# Recognizing a Molybdopterin Synthase Sulfur Carrier Subunit with a Helical Minibinder

This site on the molybdopterin synthase sulfur carrier subunit from Planctomycetota poses a problem of mixed chemistry. Its strands expose aliphatic side chains beside polar ones, while its loops present arginine, proline and bare backbone. A partner has to cover the nonpolar surface without burying polar groups unpaired.

Target sequence: MNIRVIISGRHYDQLGHVPGELSLEEGASVDEALGVIQAALPEGNRLPPSCLVAVSGQHLGTLASHQERTLTEGDELVVIAPVAGG

Starting 68-residue binder: SEEEKLEELLSALELFVEDVKKNPDEYSREEKEKTLEQFRRLLLRAARKVGEMEEVERILERARREIL

Structure prediction before any mutation:
Amino acid sequence: MNIRVIISGRHYDQLGHVPGELSLEEGASVDEALGVIQAALPEGNRLPPSCLVAVSGQHLGTLASHQERTLTEGDELVVIAPVAGG
Amino acid sequence: SEEEKLEELLSALELFVEDVKKNPDEYSREEKEKTLEQFRRLLLRAARKVGEMEEVERILERARREIL
């Protein structure tokens, strides 16, 4: 199944070798998709644990602590990277 | 709680707005619009659950004026 991925926040394209779509096994979870996204980041880059995580408009929590959910074809996984001042 | 979820989203929006204002060269217009749209979708859904739609809409409009 395919889902869309949106990473928003400061310099999101500099974080991203993450494609805008992921191909996952049927029944994949949000955690599985996040794992793929984290693995695609350049070495030395990590999404902060305080990133907001949402699926198809439903806010699930943060990267560090969110409600788990099964993904379906056409879902949209959104990660909003918070910024520290500076 | 639903109130806590709304507060988390509002705090994140405030931090984003402040970072854009302090670092305008770090954001394209497209990045600002995209991020605000994601915040808008999440905030309005959360605000509906707790009955704060008007206040959240005002907050979103103010944020947009300040960074766009």
């Amino acid at each position: 199944m395919n889902i869309r991925v949106i990473i928003s926040g400061r310099h999101y394209d500099q974080l991203g070798h993450v494609p805008g779509e992921l191909s996952l096994e049927e029944g994949a979870s949000v955690d599985e998709a996040l794992g793929v996204i984290q693995a695609a980041l350049p070495e030395g880059n990590r999404l902060p644990p305080s990133c907001l995580v949402a699926v198809s408009g439903q806010h699930l929590g943060t990267l560090a602590s969110h409600q788990e959910r099964t993904l379906t074809e056409g879902d949209e996984l959104v990660v909003i990277a918070p910024v520290a001042g500076g | 709680s639903e109130e806590e979820k709304l507060e988390e989203l509002l705090s994140a929006l405030e931090l984003f707005v402040e970072d854009v204002k302090k670092n305008p060269d770090e954001y394209s217009r497209e990045e600002k619009e995209k991020t605000l749209e994601q915040f808008r979708r999440l905030l309005l859904r959360a605000a509906r659950k707790v009955g704060e739609m008007e206040e959240v809409e005002r907050i979103l409009e103010r944020a947009r004026r300040e960074i766009l």

None of these binders has been made or assayed; all structures and outcomes are computed.

At the start, the binder's first helix sets Glu8 and Leu9 against target His59 and pairs Asp19 with target Arg10. A connecting loop also passes Arg10. The second helix lays Gln38, Phe39 and Leu42 across the target's strands. Each design modifies the incumbent, the best design so far, and is judged against it.

## L15T and N23E

With L15T and N23E in place, the target is predicted to be engaged better than by the starting binder. Binder Asn23 only grazes target Arg10, whereas Glu23 forms a salt bridge with it. Thr15 remains peripheral, but binder Ala12 and Phe16 now rest against target Pro82. Charge pairing, a closer fit or both may be responsible, and both substitutions are kept.

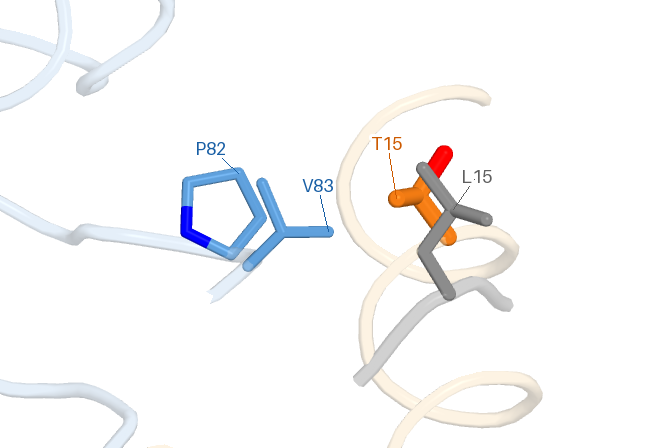
L15T beside target Pro82 and Val83, with the old side chain gray, the new one orange and target residues blue. Dashes in these pictures mark polar contacts in a single prediction; some don't hold up in repeat predictions, and the text doesn't count them.

## F16H, E23M and R41I

With F16H, E23M and R41I, the modelled association seems to deteriorate. Binder Met23 and Ile41 cannot preserve the salt bridges to target Arg10 and Glu76, and His16 loses the phenylalanine's contact with target Pro82. These losses cannot be weighed separately. The incumbent stands.

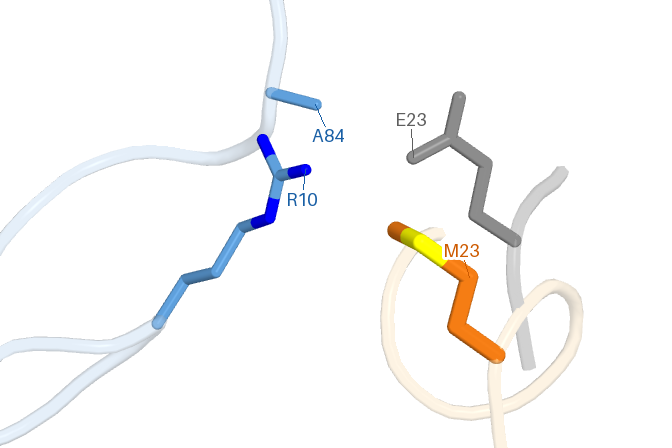
E23M with target Arg10 and Ala84.

## R41Y, L42F and R45S

R41Y, L42F and R45S are predicted to render the binder less potent at binding than the incumbent. Binder Arg41 pairs with target Glu76, Leu42 covers target Ala54 and Gly57, and Arg45 hydrogen-bonds to the backbone of target Ser56. The variant cannot be placed reliably, so crowding by the phenylalanine is only a conjecture. None of the three is kept.

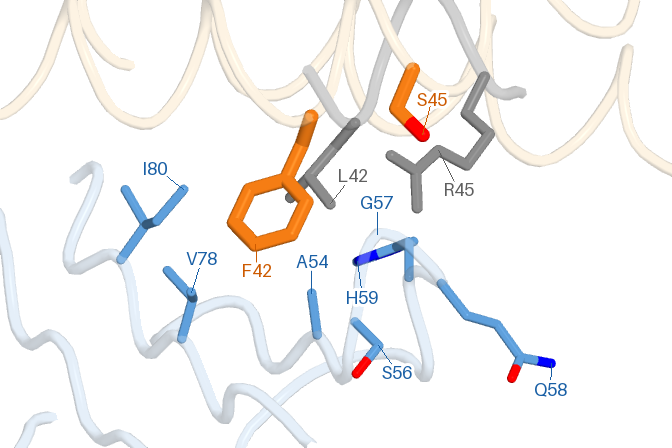
L42F and R45S among target Ala54, Ser56, Gly57, Gln58, His59, Val78 and Ile80.

## F16W

The computed binding verdict on F16W is an improvement. Binder Trp16 lies against target Pro82, as phenylalanine does in the incumbent. Aromatic faces suit the C–H groups of proline, and the broader indole probably covers that ring better. Binder Thr35 also settles against target Gly9, although binder Glu26 loses a salt bridge to target Arg10. Trp16 is carried forward.

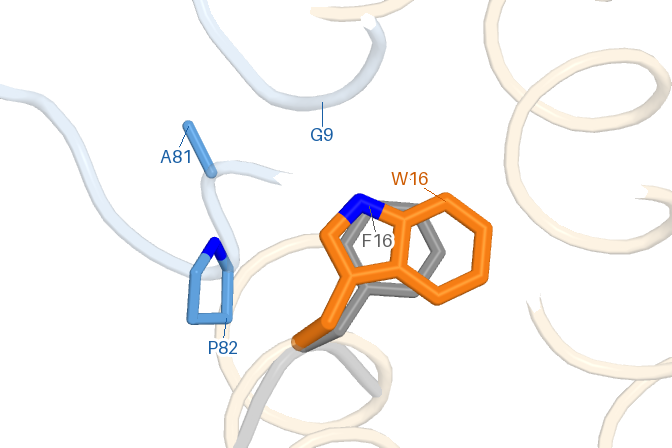
F16W with target Gly9, Ala81 and Pro82.

## R41H and R45L

The predicted grip of the variant carrying R41H and R45L is looser than before. Binder His41 forfeits the salt bridge to target Glu76. Leu45 still touches target Gly57 but has no side-chain donor for the backbone of target Ser56, and binder Thr35 loses its hydrogen bond to target Ser8. Shedding polar contacts without compensation may explain the decline, and the pair is dropped.

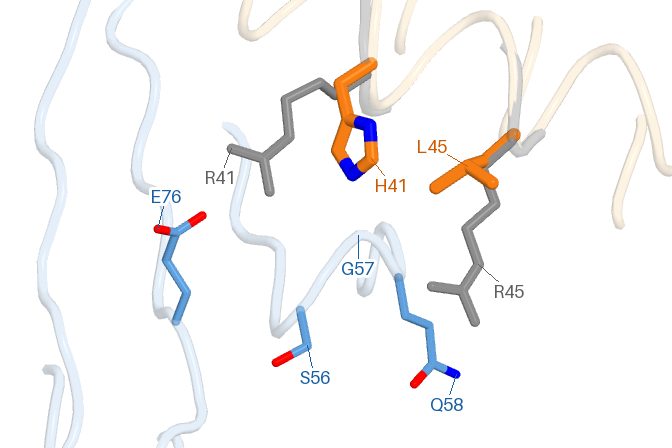
R41H and R45L near target Ser56, Gly57, Gln58 and Glu76.

## K5L

With K5L in place, modelled engagement of the target is worse than the incumbent's. Binder Lys5 both leans on target His59 and hydrogen-bonds to target Gln67. Leucine preserves only the packing, which suggests that the polar tip contributes. Lys5 stays.

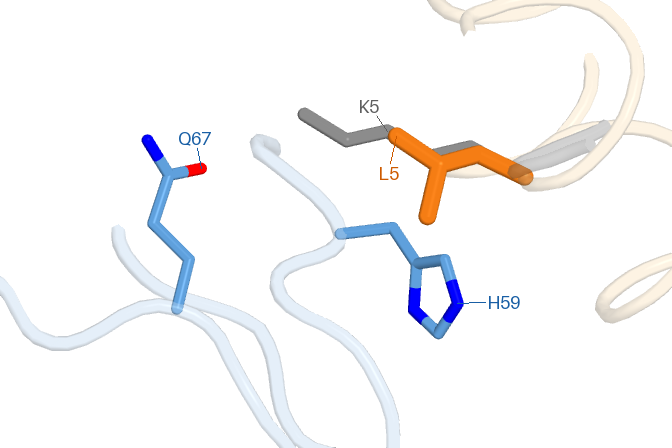
K5L with target His59 and Gln67.

## A12G, R41T and R45K

With A12G, R41T and R45K, the computed association seems to improve. The substituted residues' own contacts do not explain this: binder Gly12 only brushes target Leu52, Thr41 abandons the salt bridge to target Glu76, and Lys45 loses the bond to target Ser56.

The gains lie elsewhere. Binder Glu8 meets target Gly61, Thr15 meets target Pro82, and Glu31 hydrogen-bonds to target His11, though Tyr27 and Thr35 release target Arg10 and Ser8, respectively. Smaller side chains may let the helices settle differently. All three substitutions enter the incumbent.

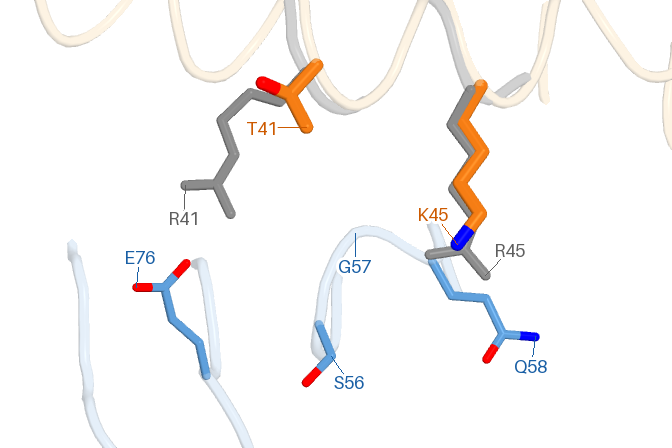
R41T and R45K near target Ser56, Gly57, Gln58 and Glu76.

## K5Y, L9I and W16F

K5Y, L9I and W16F are expected to make the binder less potent at binding than the incumbent. Yet binder Tyr5 keeps target His59 and Gln67 and adds Leu60, Ile9 still meets His59, and Phe16 still meets target Pro82. The contacts offer no clear cause, although reversing the favorable F16W is a reasonable suspect. The design is set aside.

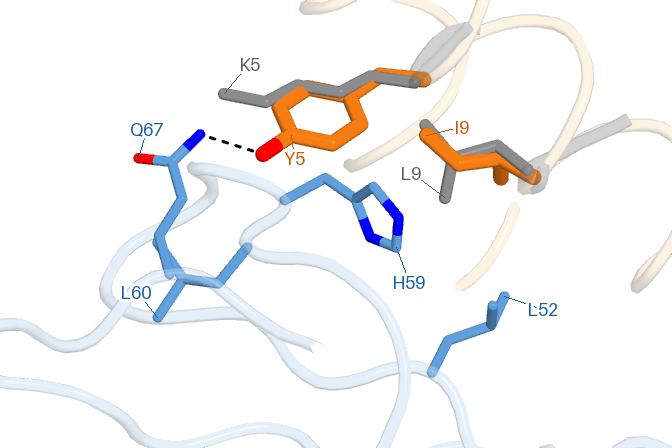
K5Y and L9I with target Leu52, His59, Leu60 and Gln67.

## E31K

For E31K, the predicted binding verdict is roughly steady. Binder Glu31 hydrogen-bonds to target His11 and Gln14, while Lys31 instead forms a salt bridge with target Asp13. This edge of the site apparently offers partners for either charge. The incumbent retains Glu31.

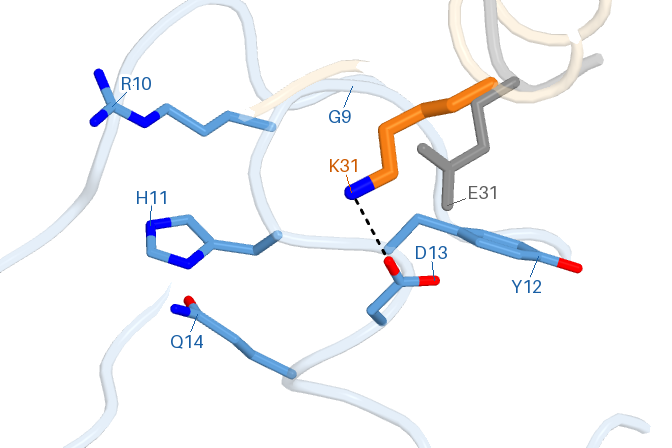
E31K beside the target segment from Gly9 to Gln14.

## W16Y, E23Y and T35Y

The modelled grip of the variant with W16Y, E23Y and T35Y is far looser than before. Binder Tyr16 loses target Pro82, and Tyr23 touches target Arg10 without pairing with its charge. Tyr35 keeps target Ser8 but lacks threonine's hydrogen bond to the backbone of target Gly9. Binder Glu26 and Glu31 also lose their bonds to target His11. New contacts elsewhere apparently cannot compensate, and the tyrosines are discarded.

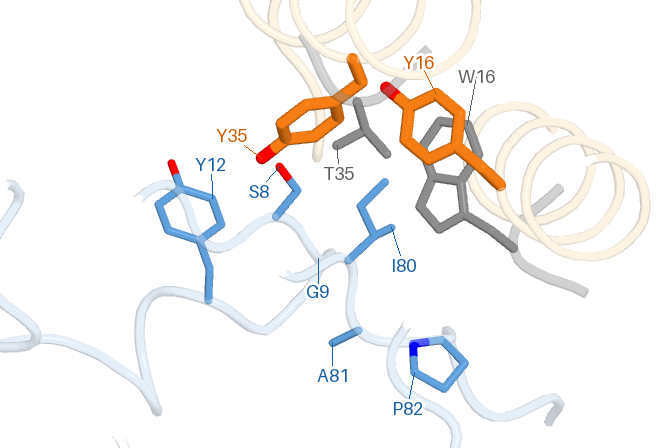
T35Y and W16Y with target Ser8, Gly9, Tyr12, Ile80, Ala81 and Pro82.

## L9K, E26Q and F39Y

With L9K, E26Q and F39Y in place, predicted engagement is far worse than the incumbent's. In the incumbent, Leu9 rests on target His59, Glu26 again pairs with target Arg10, and Phe39 covers target Leu52 and Ile80. No dependable arrangement emerges for the variant. Adding polarity at packed positions and neutralizing the acid are both plausible costs. The incumbent is unchanged.

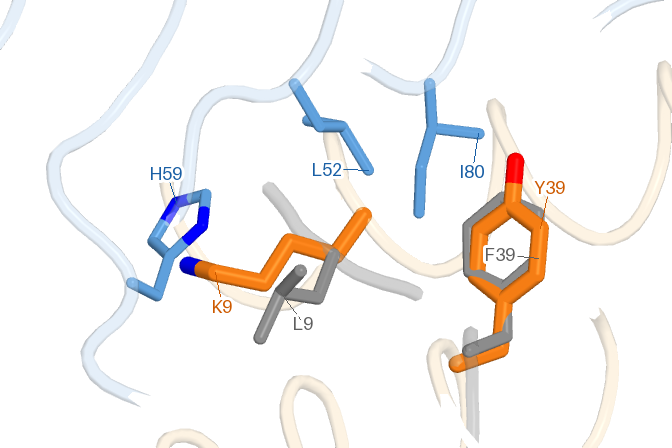
L9K and F39Y with target Leu52, His59 and Ile80.

## E8K

With E8K, the predicted association seems to deteriorate sharply. Binder Glu8 hydrogen-bonds to target His59 and fits against target Gly61 and Thr62. Lysine reverses the charge and cannot accept a hydrogen bond at its protonated tip, which may be why the variant has no well-defined placement. It is rejected.

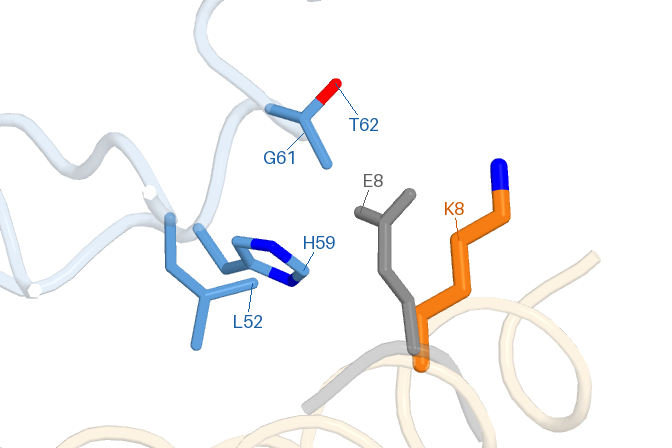
E8K with target Leu52, His59, Gly61 and Thr62.

## E8G

By prediction, E8G may render the binder far less potent at binding than the incumbent. Glycine removes the side chain that reaches target His59, Gly61 and Thr62, and the complex is again uncertain. An unwelcome positive charge therefore cannot explain both results at this position. The glutamate's own contacts probably matter, although glycine may also destabilize the helix. Binder Glu8 remains.

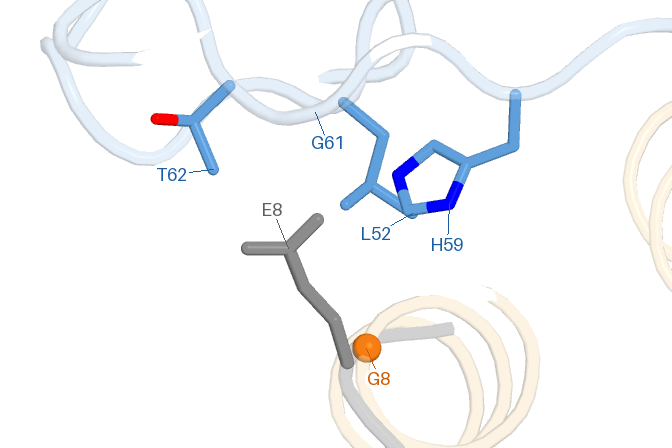
E8G with target Leu52, His59, Gly61 and Thr62.

## E26R, F39I and K45H

The computed verdict on E26R, F39I and K45H is greatly worsened binding. Binder Arg26 replaces an acid paired with target Arg10, inviting repulsion, and Ile39 removes the ring covering target Leu52 and Ile80. His45 replaces a lysine with only marginal contacts. Without a trustworthy structure for the variant, the cause stays open. None is adopted.

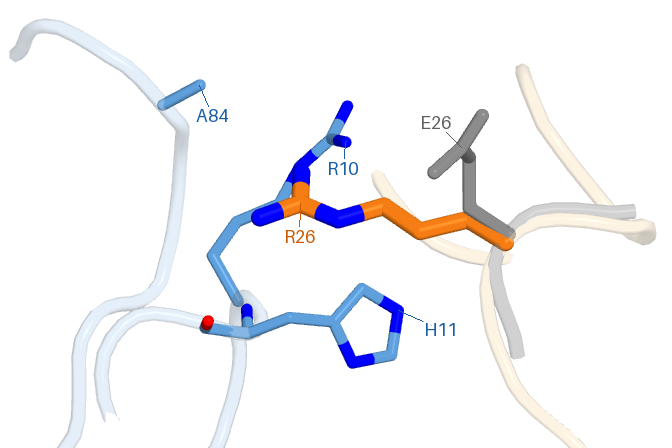
E26R, with the variant laid onto the incumbent's pose, near target Arg10, His11 and Ala84.

## Q38N

The Q38N variant's predicted grip is about as tight as before. Binder Gln38 lies across target Ile6 and Val78, whereas the shorter Asn38 hydrogen-bonds to target Ser8. Binder Glu26 loses its backbone hydrogen bond to target His11. The gain seems to offset the losses, and Gln38 is retained.

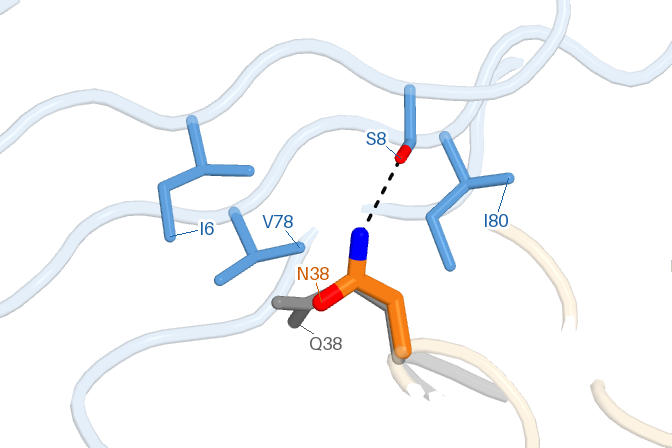
Q38N with target Ile6, Ser8, Val78 and Ile80.

## T15S, E26Y and F39I

With T15S, E26Y and F39I in place, the target is expected to be engaged worse than by the incumbent. Binder Ser15 only skims target Pro82. Tyr26 hydrogen-bonds to the backbone of target His11 but trades the salt bridge with target Arg10 for packing. Ile39 reaches target Ile80 but no longer Leu52. Any of these losses could contribute, and the incumbent stands.

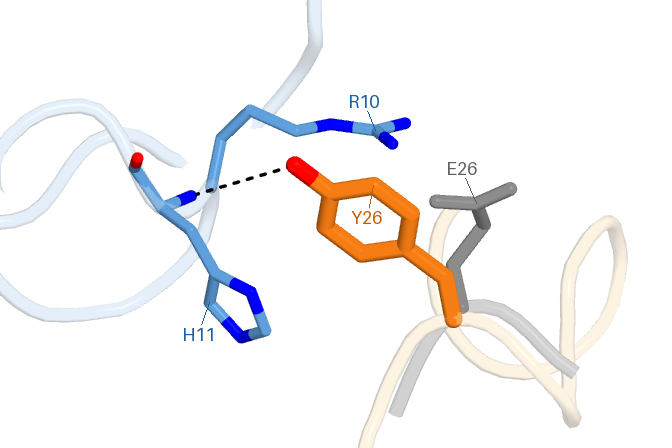
E26Y with target Arg10 and His11.

## K45N

With K45N, the modelled association seems to improve. Binder Lys45 hovers near target Ser56, Gly57 and Gln58, while Asn45 makes a hydrogen bond to the Gly57 backbone. Glycine leaves its backbone accessible, and a short amide probably costs less conformational freedom to fix there than a long lysine. Asn45 is kept.

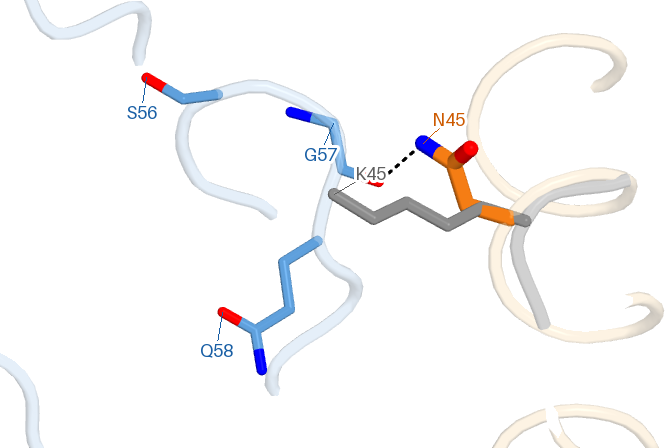
K45N with target Ser56, Gly57 and Gln58.

## The design with A12G, L15T, F16W, N23E, R41T and R45N

The best design combines these six substitutions. It is predicted to bind far better than the starting binder, and its interface is modelled with confidence.

Final sequence: SEEEKLEELLSGLETWVEDVKKEPDEYSREEKEKTLEQFRTLLLNAARKVGEMEEVERILERARREIL

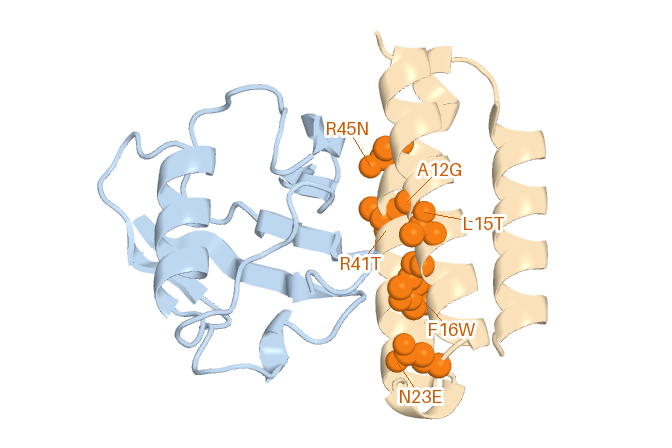
The final complex, with the target pale blue, the binder pale orange and side chains that differ from the start as orange spheres.

## What this target wants from a binder

On the first helix, the predictions favor Glu8 at target His59, flanked by Leu9 and by Lys5, whose tip reaches target Gln67. They prefer tryptophan at position 16, over target Pro82. Around target Arg10 they favor acids, with binder Asp19 and Glu23 supplying the final salt bridges, though the evidence for Glu23 and Glu26 comes from combined substitutions and Asp19 is never varied.

On the second helix, the favored design covers target Leu52 and Ile80 with Phe39, and target Ala54 with Leu42. Its short polar residues Thr35 and Asn45 bond to the backbone at target Gly9 and Gly57. Position 31 tolerates either glutamate or lysine, position 38 accepts either amide, and the salt bridge from position 41 appears dispensable alongside A12G and R45K.

The clearest predicted liability is replacing binder Glu8 with lysine or glycine. With less certainty about individual causes, the predictions also discourage removing acids near target Arg10, adding bulk at positions 35 and 42, and replacing Phe39.